The target is an ester cyclase from Ktedonobacteraceae.

Target sequence: MSTENTKAIATRLADELFNKGNLGIADELIAPDGIDHNEPAGTDCRQHFKQVATMLRSAFPDLHFAFEDVIAEGDRVAARVTMSGTHQGPGAFFGVPPSGKRFEIQQMRVLRIVDGQMKDSWAVIDMLSWMQQLGAMPQRPTGNGEALLRGR

Starting minibinder sequence: PKLPKEERDKIGYETLKEILKEVIEEAERQGMYQLADKLKLVREHAEMLPPEAALHLFLSILHQHGVPAEERERISKKFERIYKERAGQ

Structure prediction before any mutation:
Amino acid sequence: MSTENTKAIATRLADELFNKGNLGIADELIAPDGIDHNEPAGTDCRQHFKQVATMLRSAFPDLHFAFEDVIAEGDRVAARVTMSGTHQGPGAFFGVPPSGKRFEIQQMRVLRIVDGQMKDSWAVIDMLSWMQQLGAMPQRPTGNGEALLRGR
Amino acid sequence: PKLPKEERDKIGYETLKEILKEVIEEAERQGMYQLADKLKLVREHAEMLPPEAALHLFLSILHQHGVPAEERERISKKFERIYKERAGQ
Repeated sequence: MSTENTKAIATRLADELFNKGNLGIADELIAPDGIDHNEPAGTDCRQHFKQVATMLRSAFPDLHFAFEDVIAEGDRVAARVTMSGTHQGPGAFFGVPPSGKRFEIQQMRVLRIVDGQMKDSWAVIDMLSWMQQLGAMPQRPTGNGEALLRGR
Repeated sequence: PKLPKEERDKIGYETLKEILKEVIEEAERQGMYQLADKLKLVREHAEMLPPEAALHLFLSILHQHGVPAEERERISKKFERIYKERAGQ
């Protein structure tokens, strides 16, 4: 499989699922035995991706995933993605009620693509910044003097 | 029979804050001060989130700072074990 085809599978999966709300794309582009390594063993990867897409789009009707960098080698794709939206609801985000606040955060994700389908996924998402931007956690002051004293 | 939600949440926060205290102390011993500071923020403000979301945020911060999946799972299981003991399950 070419690196361009591998990249296209990764970007099409995220675009159709999160930007467009096409939940059926998960059945087309995620392997039936695919593994999301961010989740407990045995998690149904297709259903999990559909559930996350449903929750995010319900919380953020203007949800958008923008691909900043997409790099492929062999059967792997690494992507840097900027996620943005406004918490208009009606859905809650991890139990946080709509605040009307806008967010913009980055995620890093690696996928392994086998036979045209995502077989493995690993991601790191800046959840603290996400919660802070939504007003669900306070911001940390830059240059906290107490932190400097502890850091000695 | 389950305790009322308010009581379950209280147990959840207490359990979470105790585990956070232990992990913060270890992070400080290892010189991981940025991690420790983020976890202190979560511990201080945990009630701003449902207990499940506060735990998720805690584990996500650990992940962001390079804590391996095995160690994050151990912490999650520790939370579940202590919570069940206190909730009478």

All structures and binding effects described here come from computational prediction rather than measurement.

## Round 1

In the starting binder, the first template, Lys38 packs against target Leu128, while Tyr33 and Lys40 lie near target Arg150. What does Y33W/K38R/K40M do?

Prediction: Predicted affinity is essentially unchanged, and the template stays. Arg38 keeps the Leu128 contact. Trp33 and Met40 make no lasting contact, and repulsion relieved at Arg150 may be offset as Arg38 approaches target Arg140.

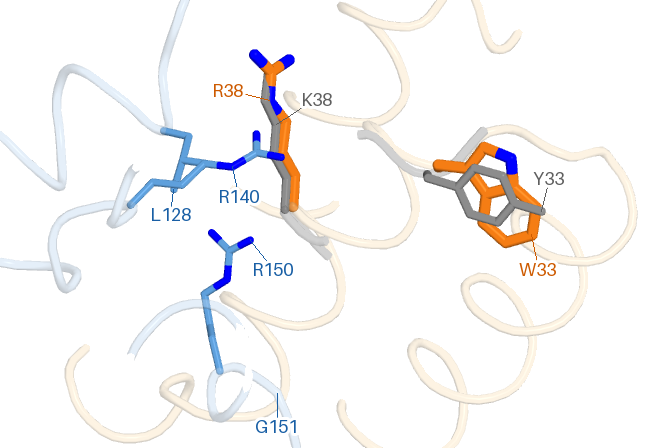
K38R and Y33W near target Leu128, Arg140 and Arg150, with old side chains gray, new ones orange and target residues blue. In every panel, a dashed line is a polar contact in that particular model; the text goes by what most predictions agree on, which may be fewer bonds.

## Round 2

Binder Glu28 grazes target Arg150, loop residue Leu49 rests on target Ala136 and Met137, and Ala53 meets target Phe94. How does E28I/L49Y/A53P fare?

Prediction: It ranks far worse. Tyr49 and Pro53 keep those partners, but binder His56 loses target Met127. Proline may disturb helix 3.

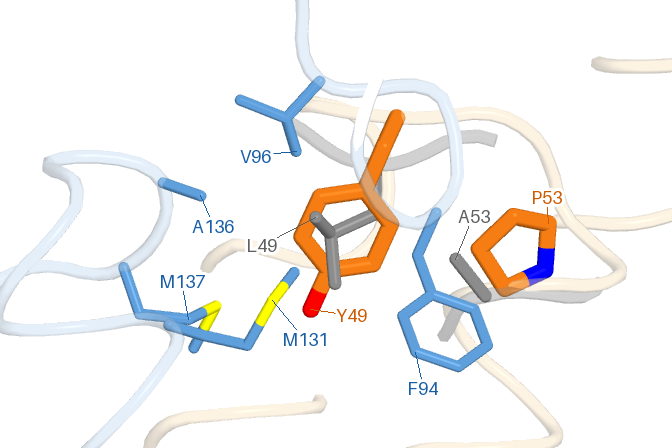
L49Y and A53P beside target Phe94, Ala136 and Met137.

## Round 3

Binder Met48 touches target Ala136 and Pro138, Ser60 touches target Met127, and His63 skims target Asn38, Ala123 and Val124. What follows from M48I/S60V/H63W?

Prediction: The modelled interface deteriorates sharply. No reliable bound arrangement emerges, so contacts cannot identify the cause.

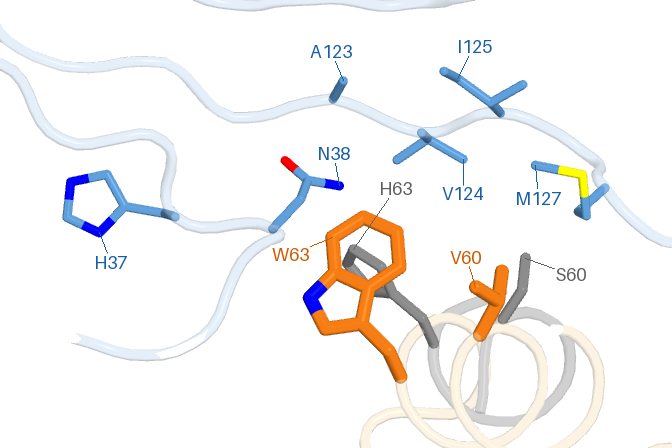
H63W and S60V with target Asn38, Ala123 and Met127.

## Round 4

Binder Asp37 forms a salt bridge with target Arg150, while Leu41 and Ser60 contact target Pro138 and Met127, respectively. What about D37E/L41K/S60D?

Prediction: Predicted affinity is much lower. Glu37 pairs with target Arg140, but Lys41 brings a like charge near it. Binder Leu57 loses target Met131, and Ile61 loses target Leu128. Charged Lys41 and Asp60 probably suit their neighbouring target methionines poorly.

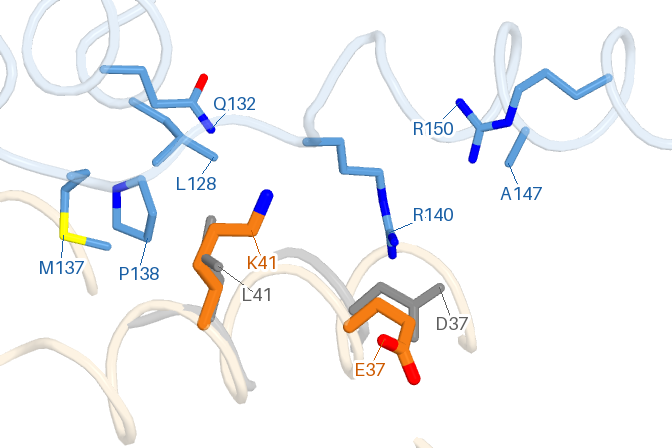
L41K and D37E near target Met137, Arg140 and Arg150.

## Round 5

Binder Leu57, on helix 3, nestles among target Met127, Leu128, Met131 and Met137, while Glu28 and Asp37 face target Arg150. What does E28A/D37W/L57I do?

Prediction: This is expected to be a much weaker binder, with no dependable placement. Isoleucine's earlier branching may fit the hydrophobic patch badly, though the lost salt bridge could also matter.

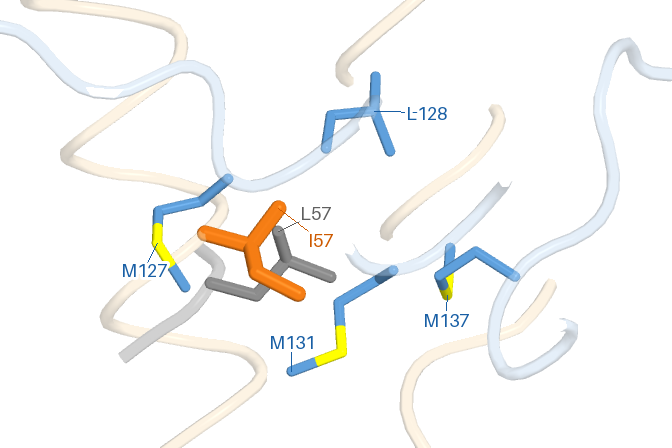
L57I among target Met127, Leu128, Met131 and Met137.

## Round 6

On binder helix 2, Leu41 meets target Pro138 and Val42 grazes target Met137; Glu28 lies near target Arg150. How does E28D/L41W/V42Y compare?

Prediction: It ranks worse. Trp41 spreads across target Leu128, Met137, Pro138 and Arg140, and Tyr42 reaches Met137. Binder Leu57 and Ile61 lose Met137 and Leu128, respectively, suggesting that the rings displace existing packing.

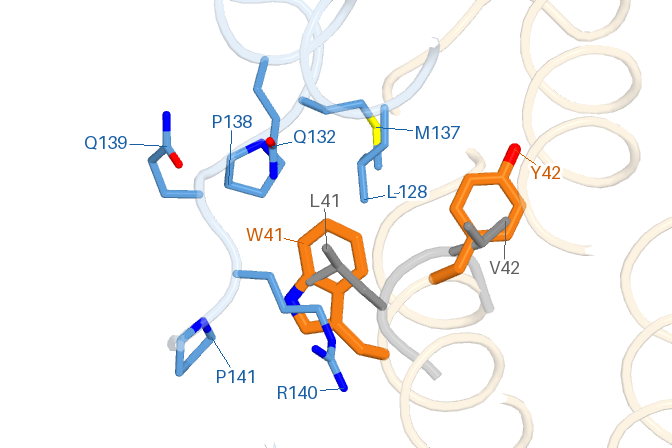
L41W and V42Y beside target Leu128, Met137 and Pro138.

## Round 7

Binder Asp37 pairs with target Arg150, Ala53 touches target Phe94, and Leu57 occupies the methionine-rich patch. What happens with D37R/A53S/L57R?

Prediction: The replacements are expected to reduce affinity greatly, and no convincing complex forms. Arg57 plausibly buries a charge, while Arg37 may repel the target's arginines.

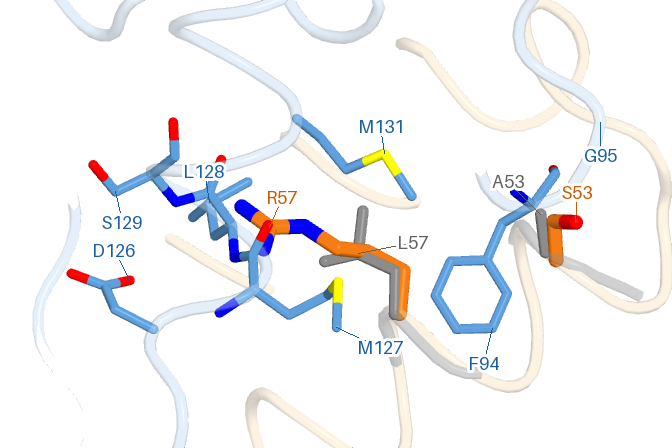
L57R and A53S, overlaid on the template's pose, near target Phe94, Met127 and Leu128.

## Round 8

Binder Met48 lies against target Ala136 and Pro138, Ala53 against target Phe94, and Glu28 near target Arg150. What does E28K/M48V/A53G yield?

Prediction: Predicted affinity is lower. Val48 and Gly53 scarcely reach the target, so the smaller residues probably sacrifice useful packing.

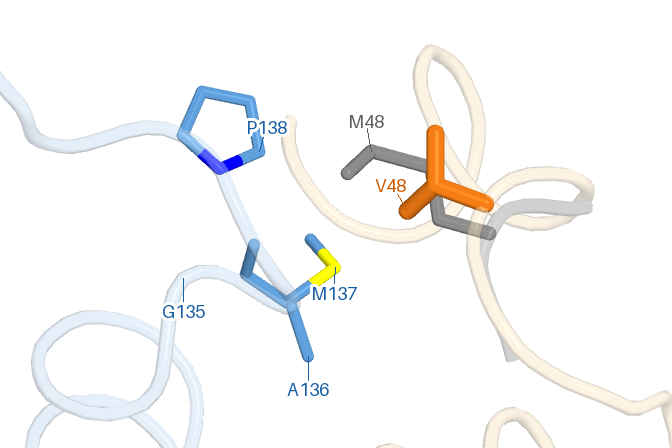
M48V beside target Ala136, Met137 and Pro138.

## Round 9

Binder Met48 and Leu49 cover target Ala136 through Pro138, and Pro50 meets target Gly95. How does M48G/L49F/P50L rank?

Prediction: It ranks far worse. Phe49 adds target Val96 and Met131, and Leu50 adds target Phe94. However, binder His56 loses Phe94 and Leu57 loses target Met131 and Met137, as though the bulkier loop crowds out helix 3.

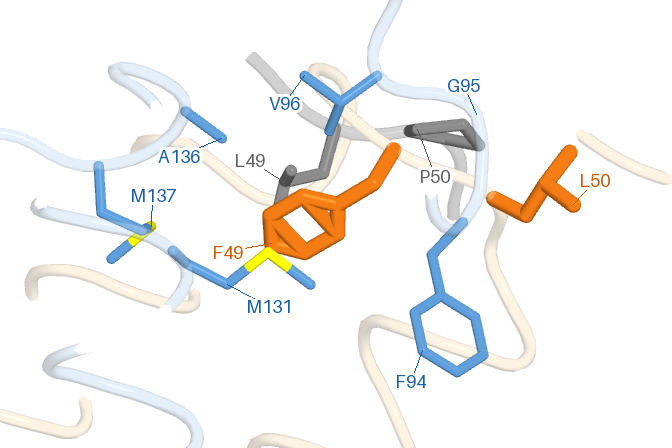
L49F and P50L near target Phe94, Val96 and Met131.

## Round 10

Binder Lys38 contacts target Leu128, Leu49 contacts target Ala136 and Met137, and Glu28 brushes target Arg150. What comes of E28K/K38Y/L49M?

Prediction: A much weaker binder is expected. Tyr38 and Met49 keep the same partners, but binder Ile61 loses Leu128, perhaps crowded by tyrosine. The contacts only partly explain so large a drop.

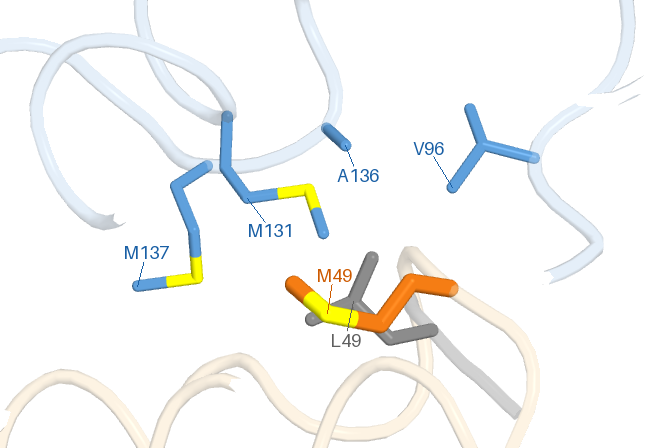
L49M with target Val96, Met131, Ala136 and Met137.

## Round 11

Binder Glu28 and Asp37 face target Arg150, and Lys38 leans on target Leu128. What is the effect of E28I/D37E/K38L?

Prediction: The modelled interface deteriorates greatly. The salt bridge disappears, Leu38 only skims Leu128, and binder Leu57 and Ile61 lose packing. Preserving the charge at position 37 appears insufficient in this combination.

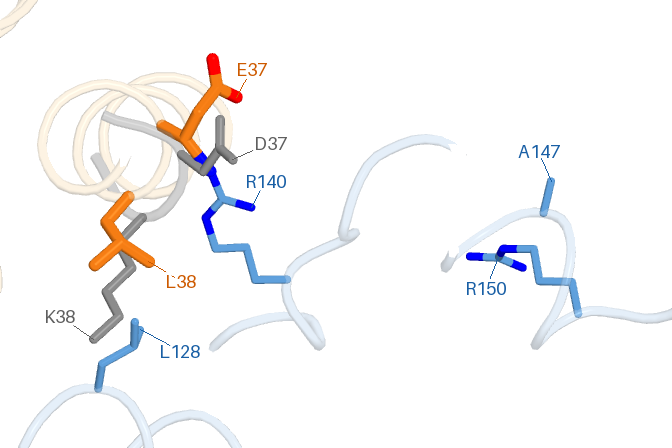
K38L and D37E near target Leu128, Arg140 and Arg150.

## Round 12

Binder Gln64 hydrogen-bonds to target Asp126, Lys38 touches target Leu128, and Lys40 sits near target Arg150. How does K38I/K40A/Q64N fare?

Prediction: It is expected to reduce affinity. Asn64 bonds instead to the backbone of target Ile125, and binder His63 to that of target Ala123. These bonds may not compensate as Ile38 and binder Ile61 withdraw from Leu128.

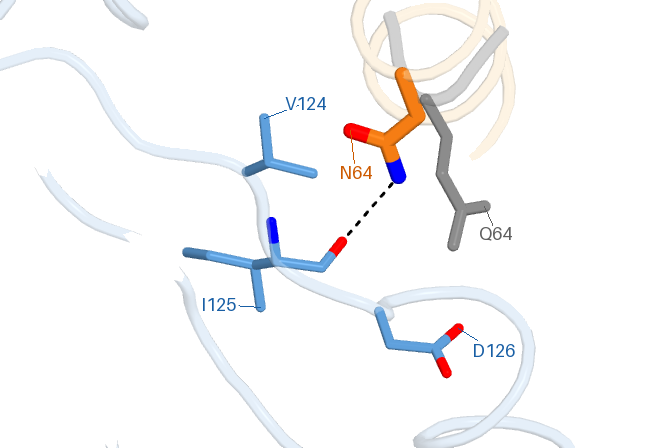
Q64N beside target Val124, Ile125 and Asp126.

## Round 13

Binder Asp37 pairs with target Arg150, Pro50 touches target Gly95, and Leu57 fills the hydrophobic patch. What does D37W/P50H/L57M do?

Prediction: Predicted affinity is far lower, and the binder's placement is uncertain. As in round 5, D37W accompanies a Leu57 replacement, so their effects cannot be separated.

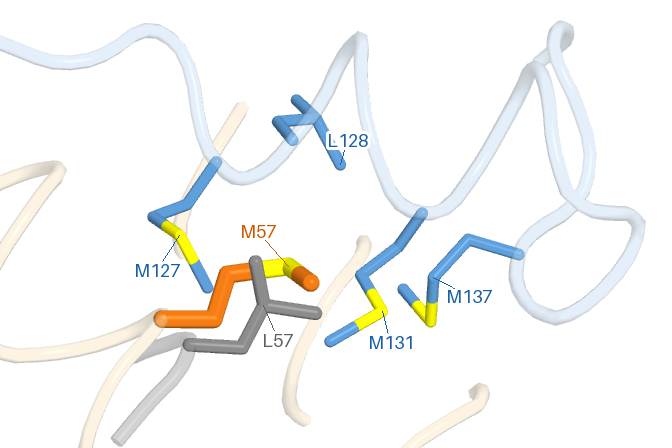
L57M among target Met127, Leu128, Met131 and Met137.

## Round 14

Binder Tyr33 and Gln34 graze target Arg150 and Arg140, respectively, while His56 contacts target Phe94 and Met127. What about Y33E/Q34R/H56I?

Prediction: It ranks about level, so the starting design remains the template. Ile56 keeps only Phe94, while binder Ser60 gains a hydrogen bond to the backbone of target Ile125, possibly an even trade.

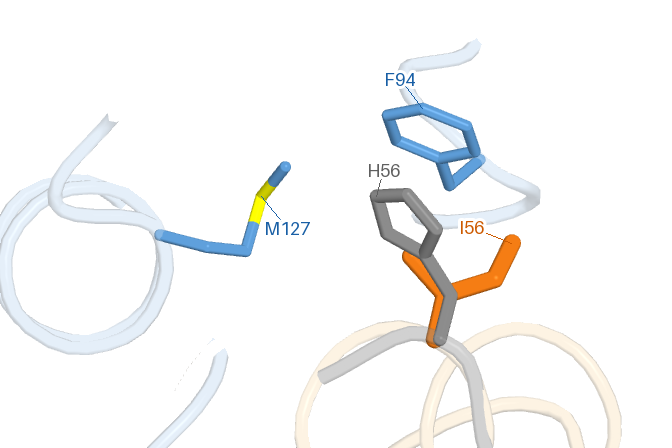
H56I beside target Phe94 and Met127.

## Round 15

Binder Lys40 lies near target Arg150, His45 rests on target Met137 and Pro138, and His63 skims target Asn38, Ala123 and Val124. How does K40Q/H45N/H63N compare?

Prediction: Predicted affinity is higher, and this becomes the template. Asn45 preserves the packing, Asn63 hydrogen-bonds to the Ala123 backbone, and Gln40 removes a like charge. Each may contribute, although removing that charge brings no net gain in rounds 1 and 12, nor does a similar bond in round 12.

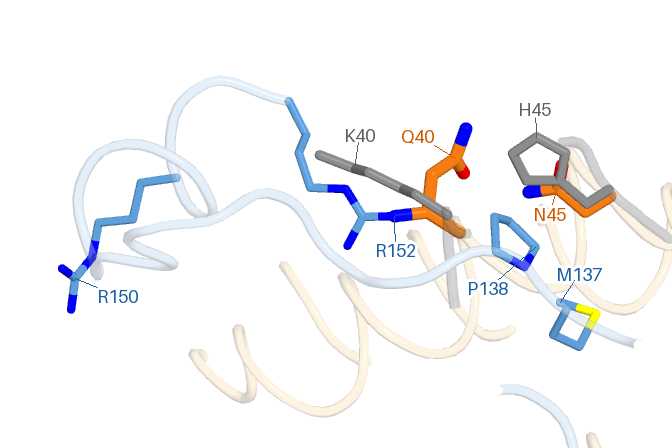
H45N and K40Q near target Met137, Pro138 and Arg150.

## Round 16

In this template, Gln34 has no lasting contact, Asp37 grazes target Arg140 and Leu149, and Leu49 touches target Met131, Ala136 and Met137. What follows from Q34L/D37Y/L49F?

Prediction: It ranks far worse and is dropped. Tyr37 packs against Leu149 and Phe49 adds target Val96, but binder Met48 and His56 lose packing. Added bulk may again displace neighbours.

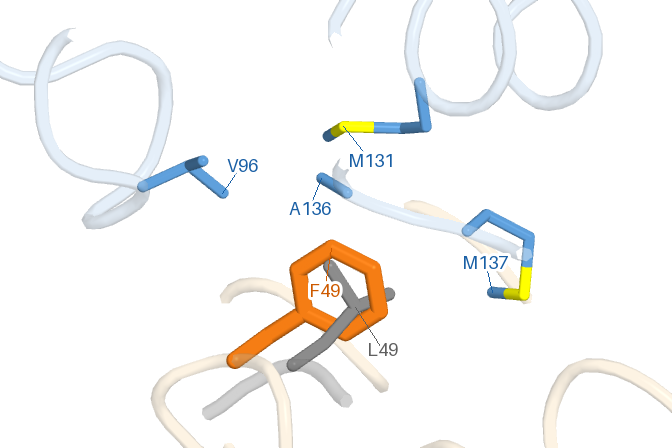
L49F with target Val96, Met131, Ala136 and Met137.

## Round 17

Binder Glu26, on helix 1, and Gln34 and Arg43, on helix 2, make no persistent target contact. What does E26A/Q34E/R43Y do?

Prediction: The replacements are expected to enhance affinity and are kept. None steadily touches the target, so direct contacts do not explain the gain. Helix stability or longer-range electrostatics might.

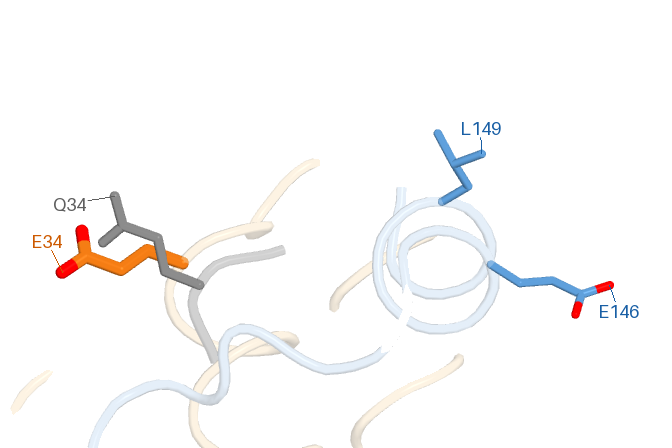
Q34E with target Glu146 and Leu149.

## What the target wants

The best design comes from round 17. It carries E26A/Q34E/K40Q/R43Y/H45N/H63N and ranks far better than the start.

Final sequence: PKLPKEERDKIGYETLKEILKEVIEAAERQGMYELADKLQLVYENAEMLPPEAALHLFLSILNQHGVPAEERERISKKFERIYKERAGQ

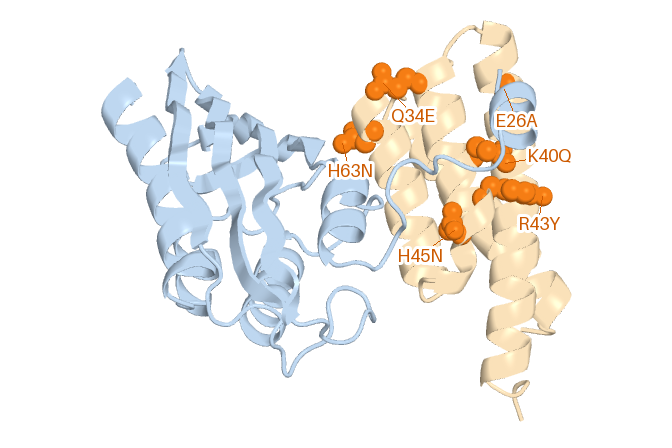
The final complex, with the target pale blue, the binder pale orange and side chains that differ from the start as orange spheres.

The predictions favor moderately sized hydrophobic side chains at the centre: binder Leu41, Leu49, Leu57 and Ile61 cover the patch formed by target Met127, Leu128, Met131 and Met137. Around it, binder Ala53 and His56 meet target Phe94, Asn45 and Met48 meet target Pro138, and a long lysine or arginine at position 38 lies on target Leu128.

At the edges, they favor polar partners. In the final model, binder Asp37 forms a salt bridge with target Arg152, while Ser60, Asn63 and Arg72 hydrogen-bond to the backbone of target Ile125, Ala123 and His37, respectively.

Because replacements come in groups, single-position lessons remain inferences. The predictions disfavor replacing binder Asp37, Leu49 or Leu57, putting charge against the hydrophobic patch, shrinking Met48, and adding rings that gain contacts at the expense of existing packing.